# Designing a minibinder for a cupin barrel protein

A loop lysine stands out on this target, a Cupin 2 conserved barrel domain-containing protein from Candidatus Gottesmanbacteria. The starting 67-residue binder meets it with two aspartates and a leucine, and pairs its first strand with the adjoining target strand. Nothing here is measured: every structure and outcome is computed.

Target sequence: MTKIISQITTKSGHQLFVHVRLTAKKTEFVTKNDFFLQIGQLVFEKNYEAKKHKHVLNVRRIPYTAEFLLVQSGRLEYFIWDYDNAEKLIKTGIAKANDLLILGKVAHSFRSLSKTRIIEVKQGPYLGKLDKIYS

Starting binder: DDDDDDLLLSFLVEVGGRELIVTYDLDTGEGTATVYDDDDDDPSYEAEVVVVYNDNGSKSYKIRPKR

The predicted pose of the binder on its target:
Amino acid sequence: MTKIISQITTKSGHQLFVHVRLTAKKTEFVTKNDFFLQIGQLVFEKNYEAKKHKHVLNVRRIPYTAEFLLVQSGRLEYFIWDYDNAEKLIKTGIAKANDLLILGKVAHSFRSLSKTRIIEVKQGPYLGKLDKIYS
Amino acid sequence: DDDDDDLLLSFLVEVGGRELIVTYDLDTGEGTATVYDDDDDDPSYEAEVVVVYNDNGSKSYKIRPKR
């Protein structure tokens, strides 16, 4: 089973930040259905066949950039601040190999504690310099 | 406006060789801790969690038995 190391949600349950240690032994999704970028860990037995399909074309309204960071190796210290109050540090932690960070409507920064490799997936299109606000 | 910004923080902490889930309400400052993954039977241990900010800005978590 995947293990949630830490999580920030609204009281209604919307995910803003999740630190997950990926250990799934069966297919499961880490994101709740209403998160704007979905990620799951798929586990297929031998001879599993996914039937041919295509997804319905669907216009979606995406109100903020969601990001997933998968740590492949190393150790990454993270700092999560409130999106609207840059001085309010909510949580820090250390992600390691096979950890996934899900970043929703929060501000964040990182510090590597060792040489660290990360796969990053985030909501596009990328807006260049207009994509971020530093504080 | 009112409480739409209320946030819940949850995380694992290890105390005495056991993993506890802390759930902390960032608006009220109230938190609880329960045993993470065991038996699910009650009586999983439940406790109050107090976050104390140290003089150097770091945090300490104190777990107190329920009254």
């Amino acid at each position: 089973m995947t293990k949630i190391i830490s999580q920030i949600t609204t009281k209604s349950g919307h995910q803003l930040f999740v630190h997950v240690r990926l250990t799934a032994k069966k297919t499961e999704f880490v994101t709740k259905n209403d998160f704007f970028l979905q990620i799951g860990q798929l586990v297929f037995e031998k001879n599993y066949e996914a039937k041919k399909h295509k997804h319905v074309l669907n216009v979606r309204r995406i109100p903020y950039t969601a990001e997933f960071l998968l740590v492949q190796s190393g150790r990454l210290e993270y700092f999560i601040w409130d999106y609207d109050n840059a001085e309010k540090l909510i949580k820090t932690g250390i992600a390691k190999a096979n950890d996934l960070l899900i970043l929703g409507k929060v501000a964040h920064s990182f510090r590597s504690l060792s040489k660290t490799r990360i796969i990053e997936v985030k909501q596009g299109p990328y807006l260049g310099k207009l994509d971020k606000i530093y504080s | 406006d009112d409480d739409d910004d209320d946030l819940l923080l949850s995380f694992l902490v290890e105390v005495g060789g056991r993993e506890l889930i802390v759930t902390y309400d960032l608006d009220t400052g109230e938190g609880t801790a329960t045993v993470y993954d065991d038996d699910d039977d009650d009586p999983s241990y439940e406790a109050e969690v107090v976050v104390v900010y140290n003089d150097n800005g770091s945090k300490s978590y104190k777990i107190r038995p329920k009254r």

Each step changes the current lead, the best binder so far, and is compared with it.

## The binder's first and fifth strands

Judge the L9F, K59M variant: does predicted binding drop? Yes, sharply. Binder Leu9 originally rests against target Lys91, while binder Lys59 only grazes target Leu89. The variant has no reliable pose, so neither change can be singled out.

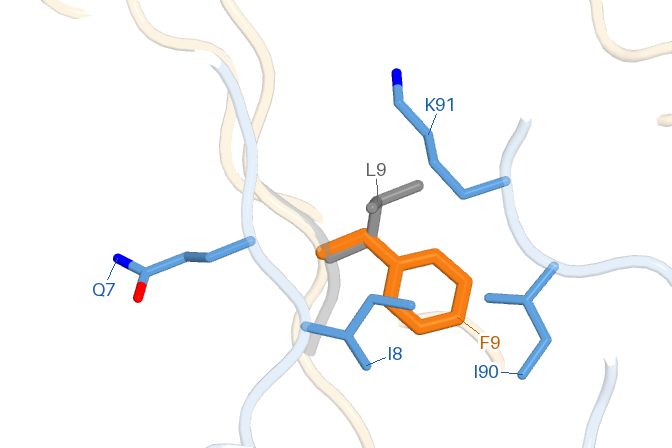
L9F near target Ile90 and Lys91, with the old side chain gray, the new one orange and target residues blue. Here and below, any dashes link polar atoms that lie close in one sampled model; some don't hold up in repeat predictions, and the text doesn't count them.

Should we expect Y36E to leave binding intact or alter it? Leave it about intact. The binder's loop Tyr36 brushes target Thr2, Lys3 and Ile4, and glutamate makes no lasting contact. The ring seems to contribute little, and the starting design stays.

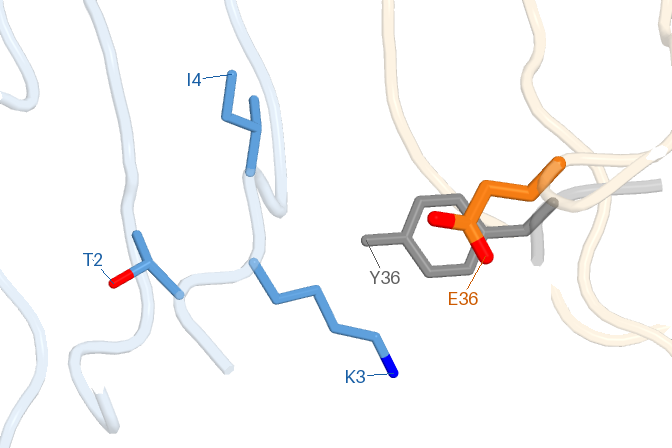
Y36E beside target Thr2, Lys3 and Ile4.

Is L7V bad news for predicted binding? Yes, it is. Leu7, on the binder's first strand, lies against target Ile8 and Thr10. With valine the pose becomes uncertain, perhaps because the shorter side chain cannot fill that space.

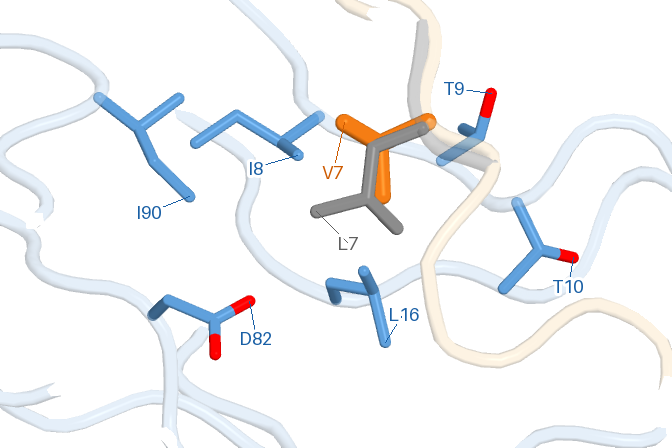
L7V near target Ile8, Thr10 and Leu16.

Judge K59V: does predicted binding fall? No, it climbs. Where lysine hardly reached target Leu89, valine on the binder's fifth strand nestles against target Leu89, Lys91 and Thr92 and hydrogen-bonds to Thr92 through its backbone. Binder Tyr61 also gains a hydrogen bond to the backbone of target Ile90. A compact nonpolar group probably sits better than a positive charge on this lysine-flanked patch. This becomes the current lead.

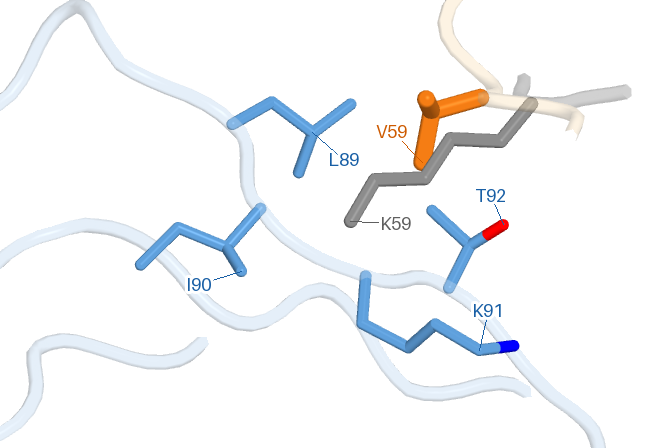
K59V by target Leu89, Lys91 and Thr92, with the old binder laid onto the new pose.

Should we expect V59R to preserve binding or shift it? Shift it, for the worse. Arginine trades valine's contacts for a hydrogen bond to the backbone of target Leu89. Long and positive like the original lysine, it apparently cannot replace the close packing, so valine stays.

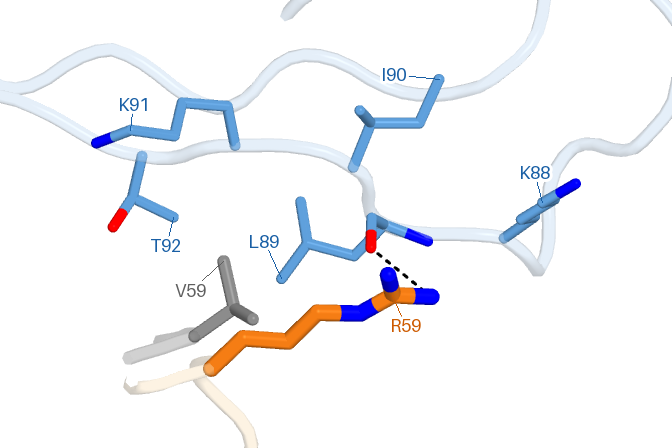
V59R near target Leu89, Lys91 and Thr92.

## Around the target's Lys11

Is D6Y with L12S bad news for modelled binding? Yes, very bad. The binder's loop Asp6 holds target Lys11 through a backbone hydrogen bond, packing and a salt bridge. Binder Leu12 leans on target Lys3 and pairs backbones with target Ile5. Both ends of the paired stretch change at once, and no dependable pose emerges.

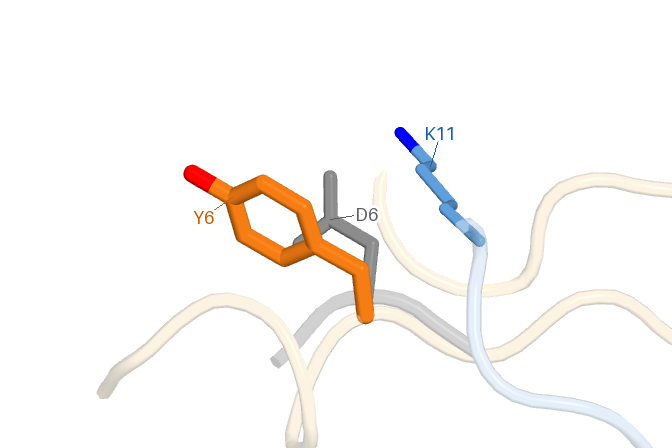
D6Y beside target Lys11.

Judge L8A with D25S: does predicted binding drop? Yes, steeply. Binder Leu8 pairs backbones with target Thr9 and cushions target Lys11, which binder Asp25 salt-bridges from the second strand. The variant cannot be placed confidently. Removing both bulk and charge may leave that lysine poorly supported.

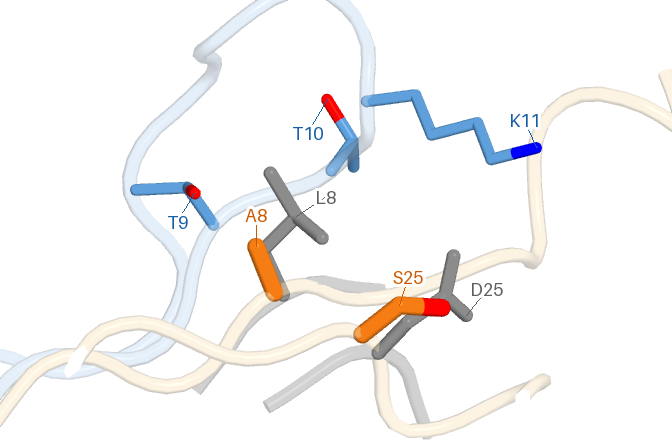
L8A and D25S near target Thr9, Thr10 and Lys11.

Should we expect D6R with D25E to leave binding as it is? No, expect it to weaken. Binder Arg6 keeps the backbone bond and packing but brings positive charge close to target Lys11, which binder Glu25 scarcely reaches. Both salt bridges vanish, and binder Phe11 and Val59 slip off target Lys91. A new bridge from binder Asp27 to target Lys88 evidently does not compensate.

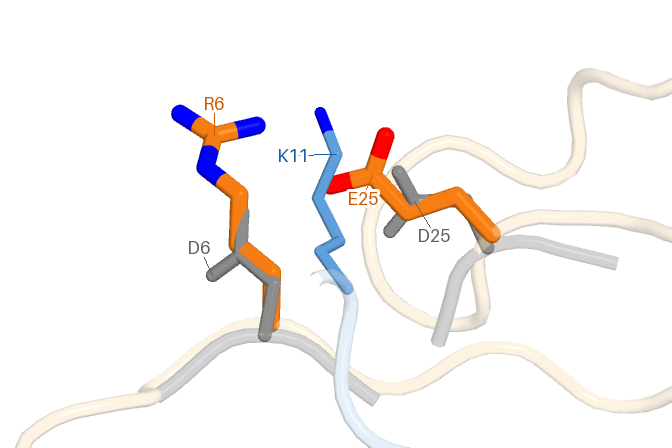
D6R and D25E around target Lys11.

Are D6E, F11M and D39P together bad news for predicted binding? Yes, they are. In the current lead, binder Asp6 engages target Lys11, binder Phe11 touches target Ser6 and Lys91, and the binder's loop Asp39 has no stable target contact. The variant's pose is too uncertain to explain the loss.

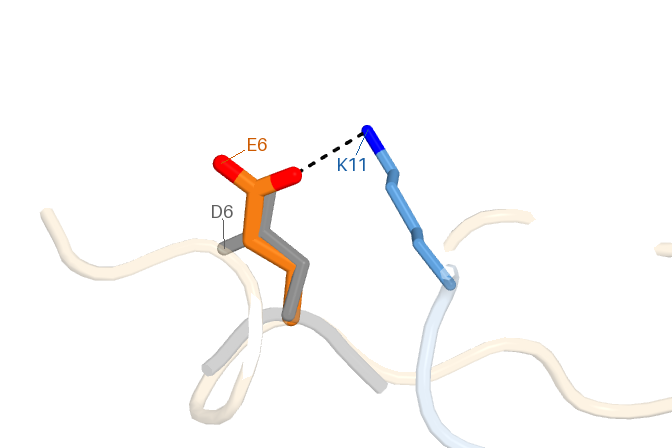
D6E beside target Lys11.

Judge D6Y alone: does predicted binding drop? No, it holds roughly steady, and the current lead stays. Tyrosine keeps the backbone bond and packing with target Lys11 but gives up the salt bridge, while binder Leu7 loses touch with target Thr10. That bridge looks dispensable, so the earlier D6Y, L12S loss points to L12S, alone or in combination.

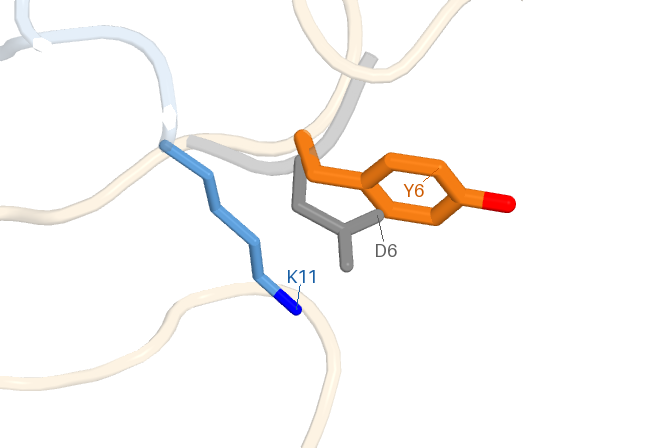
D6Y next to target Lys11.

## Along the paired strand

Should we expect L8T, L9N and V59W to leave binding intact? No, expect it to be far worse. The binder leucines that cover target Lys11 and Lys91 turn polar, and a bulky ring replaces the valine against target Leu89, Lys91 and Thr92. Lost packing or crowding could be responsible, but there is no trustworthy pose to consult.

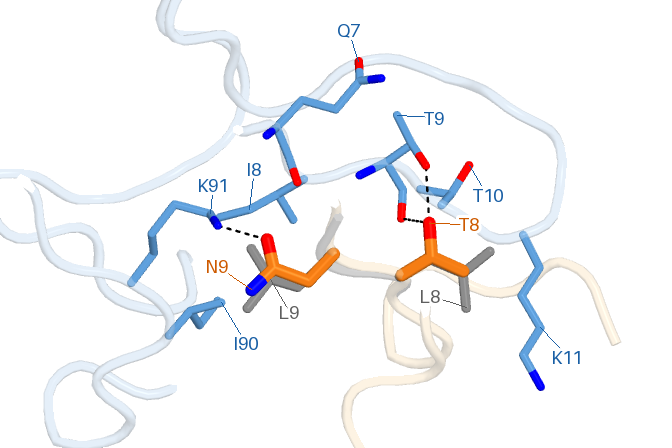
L8T and L9N near target Thr9, Lys11 and Lys91.

Are S10M, F11R and V59I bad news for predicted binding? Yes, severely so. Binder Ser10 pairs backbones with target Gln7, while binder Phe11 and Val59 both contact target Lys91. Arginine might repel that lysine, but the pose is unresolved and the changes cannot be separated.

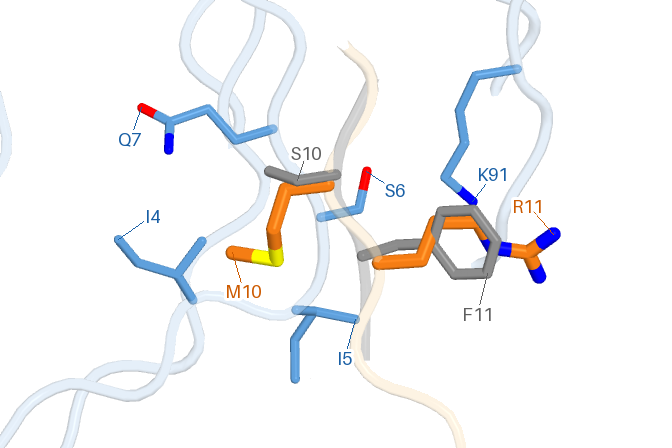
S10M and F11R near target Ser6, Gln7 and Lys91.

Judge L9M with L12Y: does modelled binding fall? Yes, a long way. The replaced binder leucines lie against target Lys91 and Lys3, respectively, and no convincing pose remains. Both replacements can still offer nonpolar surface, which hints that shape matters too.

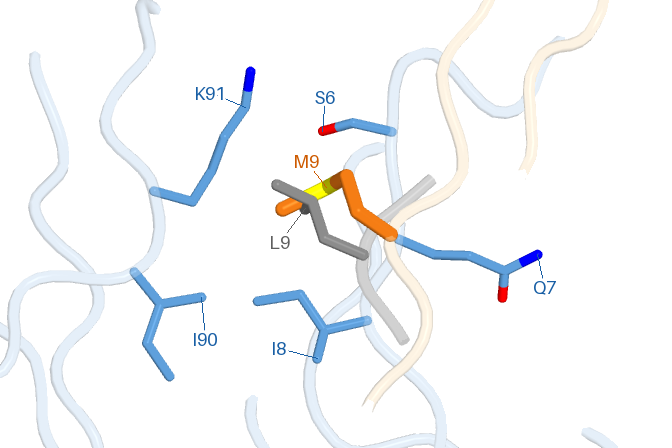
L9M near target Ile8, Ile90 and Lys91.

## The second patch and its surroundings

Should we expect D6E, F11M and S58T to preserve binding or alter it? Alter it, for the better. Binder Glu6 keeps aspartate's contacts with target Lys11, and binder Met11 stays on target Lys91 but leaves target Ser6. On the binder's fifth strand, Thr58 retains serine's contact with target Thr92 and adds target Phe79, plausibly through its extra methyl. The first two changes fared worse alongside D39P, suggesting that proline hurts, threonine helps, or both. All three enter the current lead.

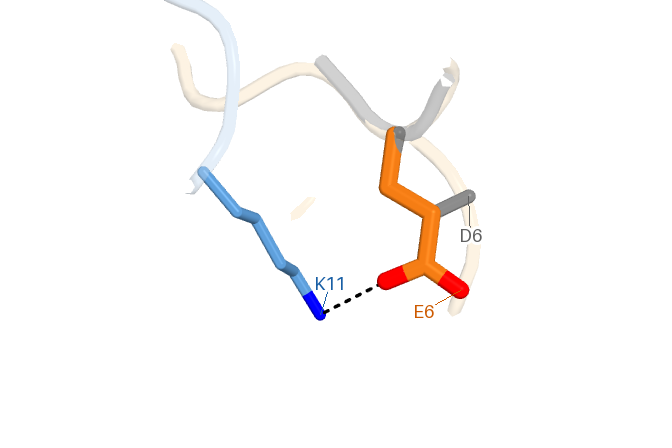
D6E next to target Lys11.

Are L26I, Y53R and Y61F bad news for predicted binding? Yes, by a wide margin. Binder Ile26 touches target Ile90 as leucine did, and binder Arg53 hydrogen-bonds to the backbone of target Leu89, which tyrosine only skimmed. Binder Phe61, lacking a hydroxyl, loses the bond to target Ile90 and its packing on target Lys91. Binder Thr58 and Val59 also lose packing, so the fifth strand seems to loosen, though no one change is isolated.

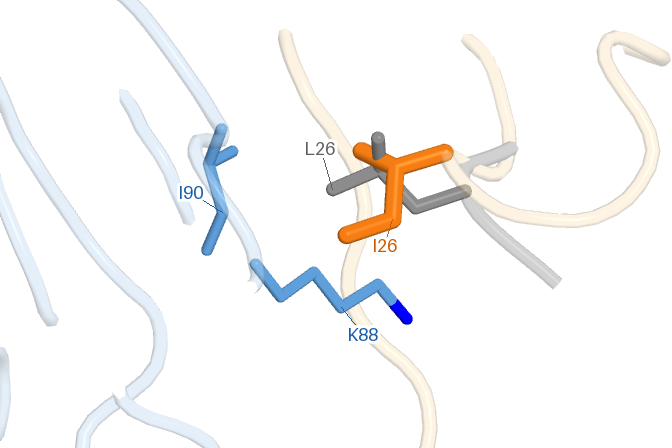
L26I near target Lys88 and Ile90.

Judge I21V with V35D: does predicted binding drop? No, it rises. These positions, on the binder's second and third strands, make no persistent target contact before or after, so the contacts do not explain the gain. Both changes join the current lead.

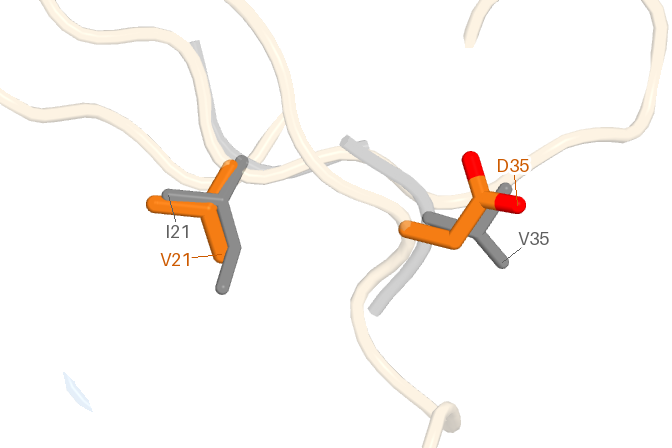
I21V and V35D, with no target residue close enough to draw.

Should we expect D25W with V59Q to leave binding intact? No, expect a large loss. Binder Trp25 packs against target Lys11 in place of a salt bridge, and binder Gln59 swaps valine's contacts for a hydrogen bond to target Lys91. Binder Leu9 and Met11 gain packing, but binder Leu8 leaves target Lys11, and binder Thr58 and Tyr61 release target Thr92 and Ile90. The fifth strand again appears to lose its seat.

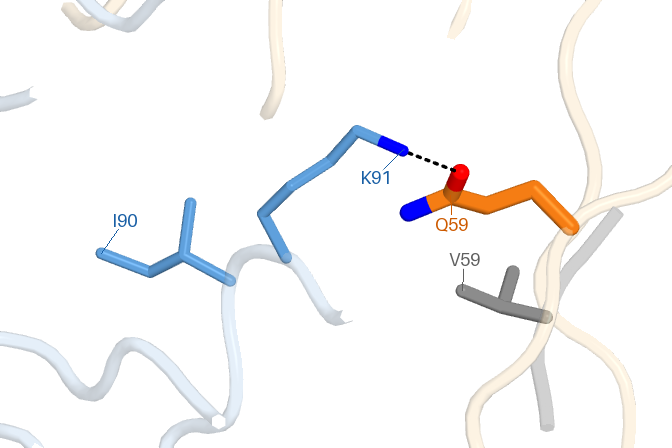
V59Q near target Ile90 and Lys91, with the old binder laid onto the new pose.

Are E6D, L8I and V59T bad news for modelled binding? Yes, very much so. Binder Asp6 and Ile8 keep their predecessors' contacts with target Lys11 and Thr9. Binder Thr59, however, has no steady contact, and binder Thr58 and Tyr61 again let go of target Thr92 and Ile90. Threonine is shaped like valine, so its polar hydroxyl is a suspect, though it is not tested alone.

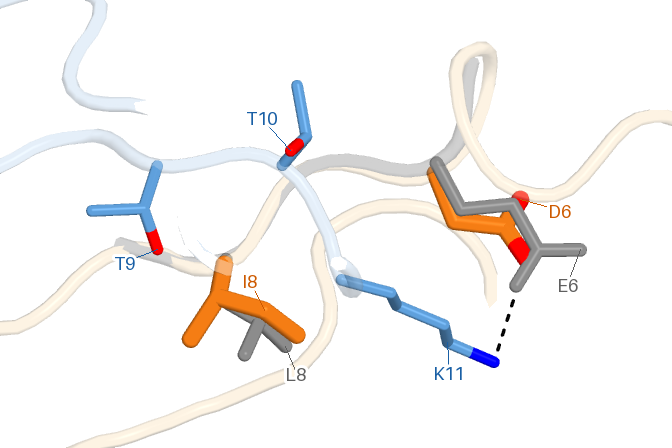
L8I and E6D near target Thr9, Thr10 and Lys11.

Judge L7G with L12M: does predicted binding drop? Yes, heavily. Binder Gly7 loses leucine's packing on target Ile8 and Thr10 and merely skims the surface. Binder Met12 keeps target Lys3 and the backbone bond to target Ile5, but no longer packs against Ile5. Binder Glu6 also loses its salt bridge. As with L7V, shrinking binder position 7 may be costly.

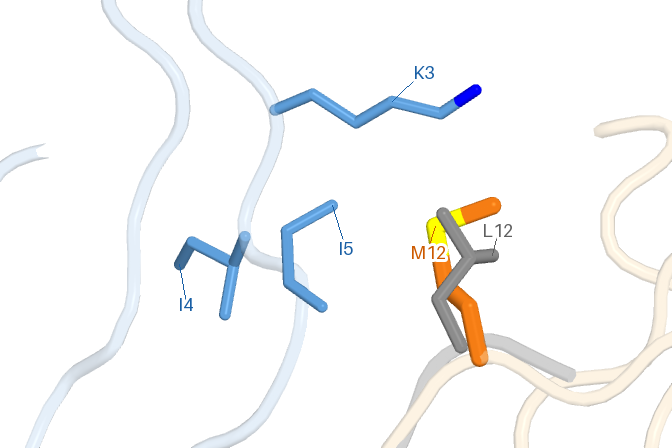
L12M near target Lys3, Ile4 and Ile5.

## What this target wants

The best design carries D6E, F11M, I21V, V35D, S58T and K59V. It has a confidently modelled interface and is predicted to bind far better than the start.

Final binder: DDDDDELLLSMLVEVGGRELVVTYDLDTGEGTATDYDDDDDDPSYEAEVVVVYNDNGTVSYKIRPKR

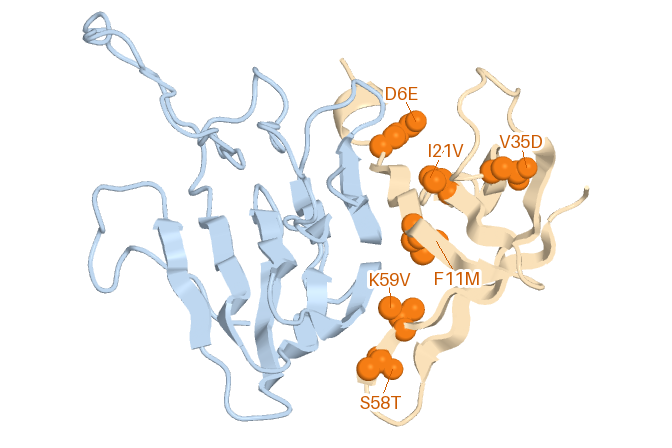
The final complex, with the target pale blue, the binder pale orange and side chains that differ from the start as orange spheres.

The predictions favor backbone pairing of binder positions 6, 8, 10 and 12 with target Lys11, Thr9, Gln7 and Ile5. They favor leucine at binder position 7 and, on evidence from combined changes, at 8, 9 and 12, where nonpolar side chains can cover Ile5 and the lysine stems of the target.

Near target Lys11, the favored design keeps Asp25 and an acid at binder position 6, although tyrosine is tolerated there. On the patch from target Leu89 to Thr92, the clearest preference is for compact, nonpolar valine at binder position 59, supported by binder Thr58 and the hydroxyl of binder Tyr61.

The predictions argue against shrinking binder Leu7, placing long positive side chains at binder position 59 and, less directly, putting polar groups there or positive charge beside target Lys11.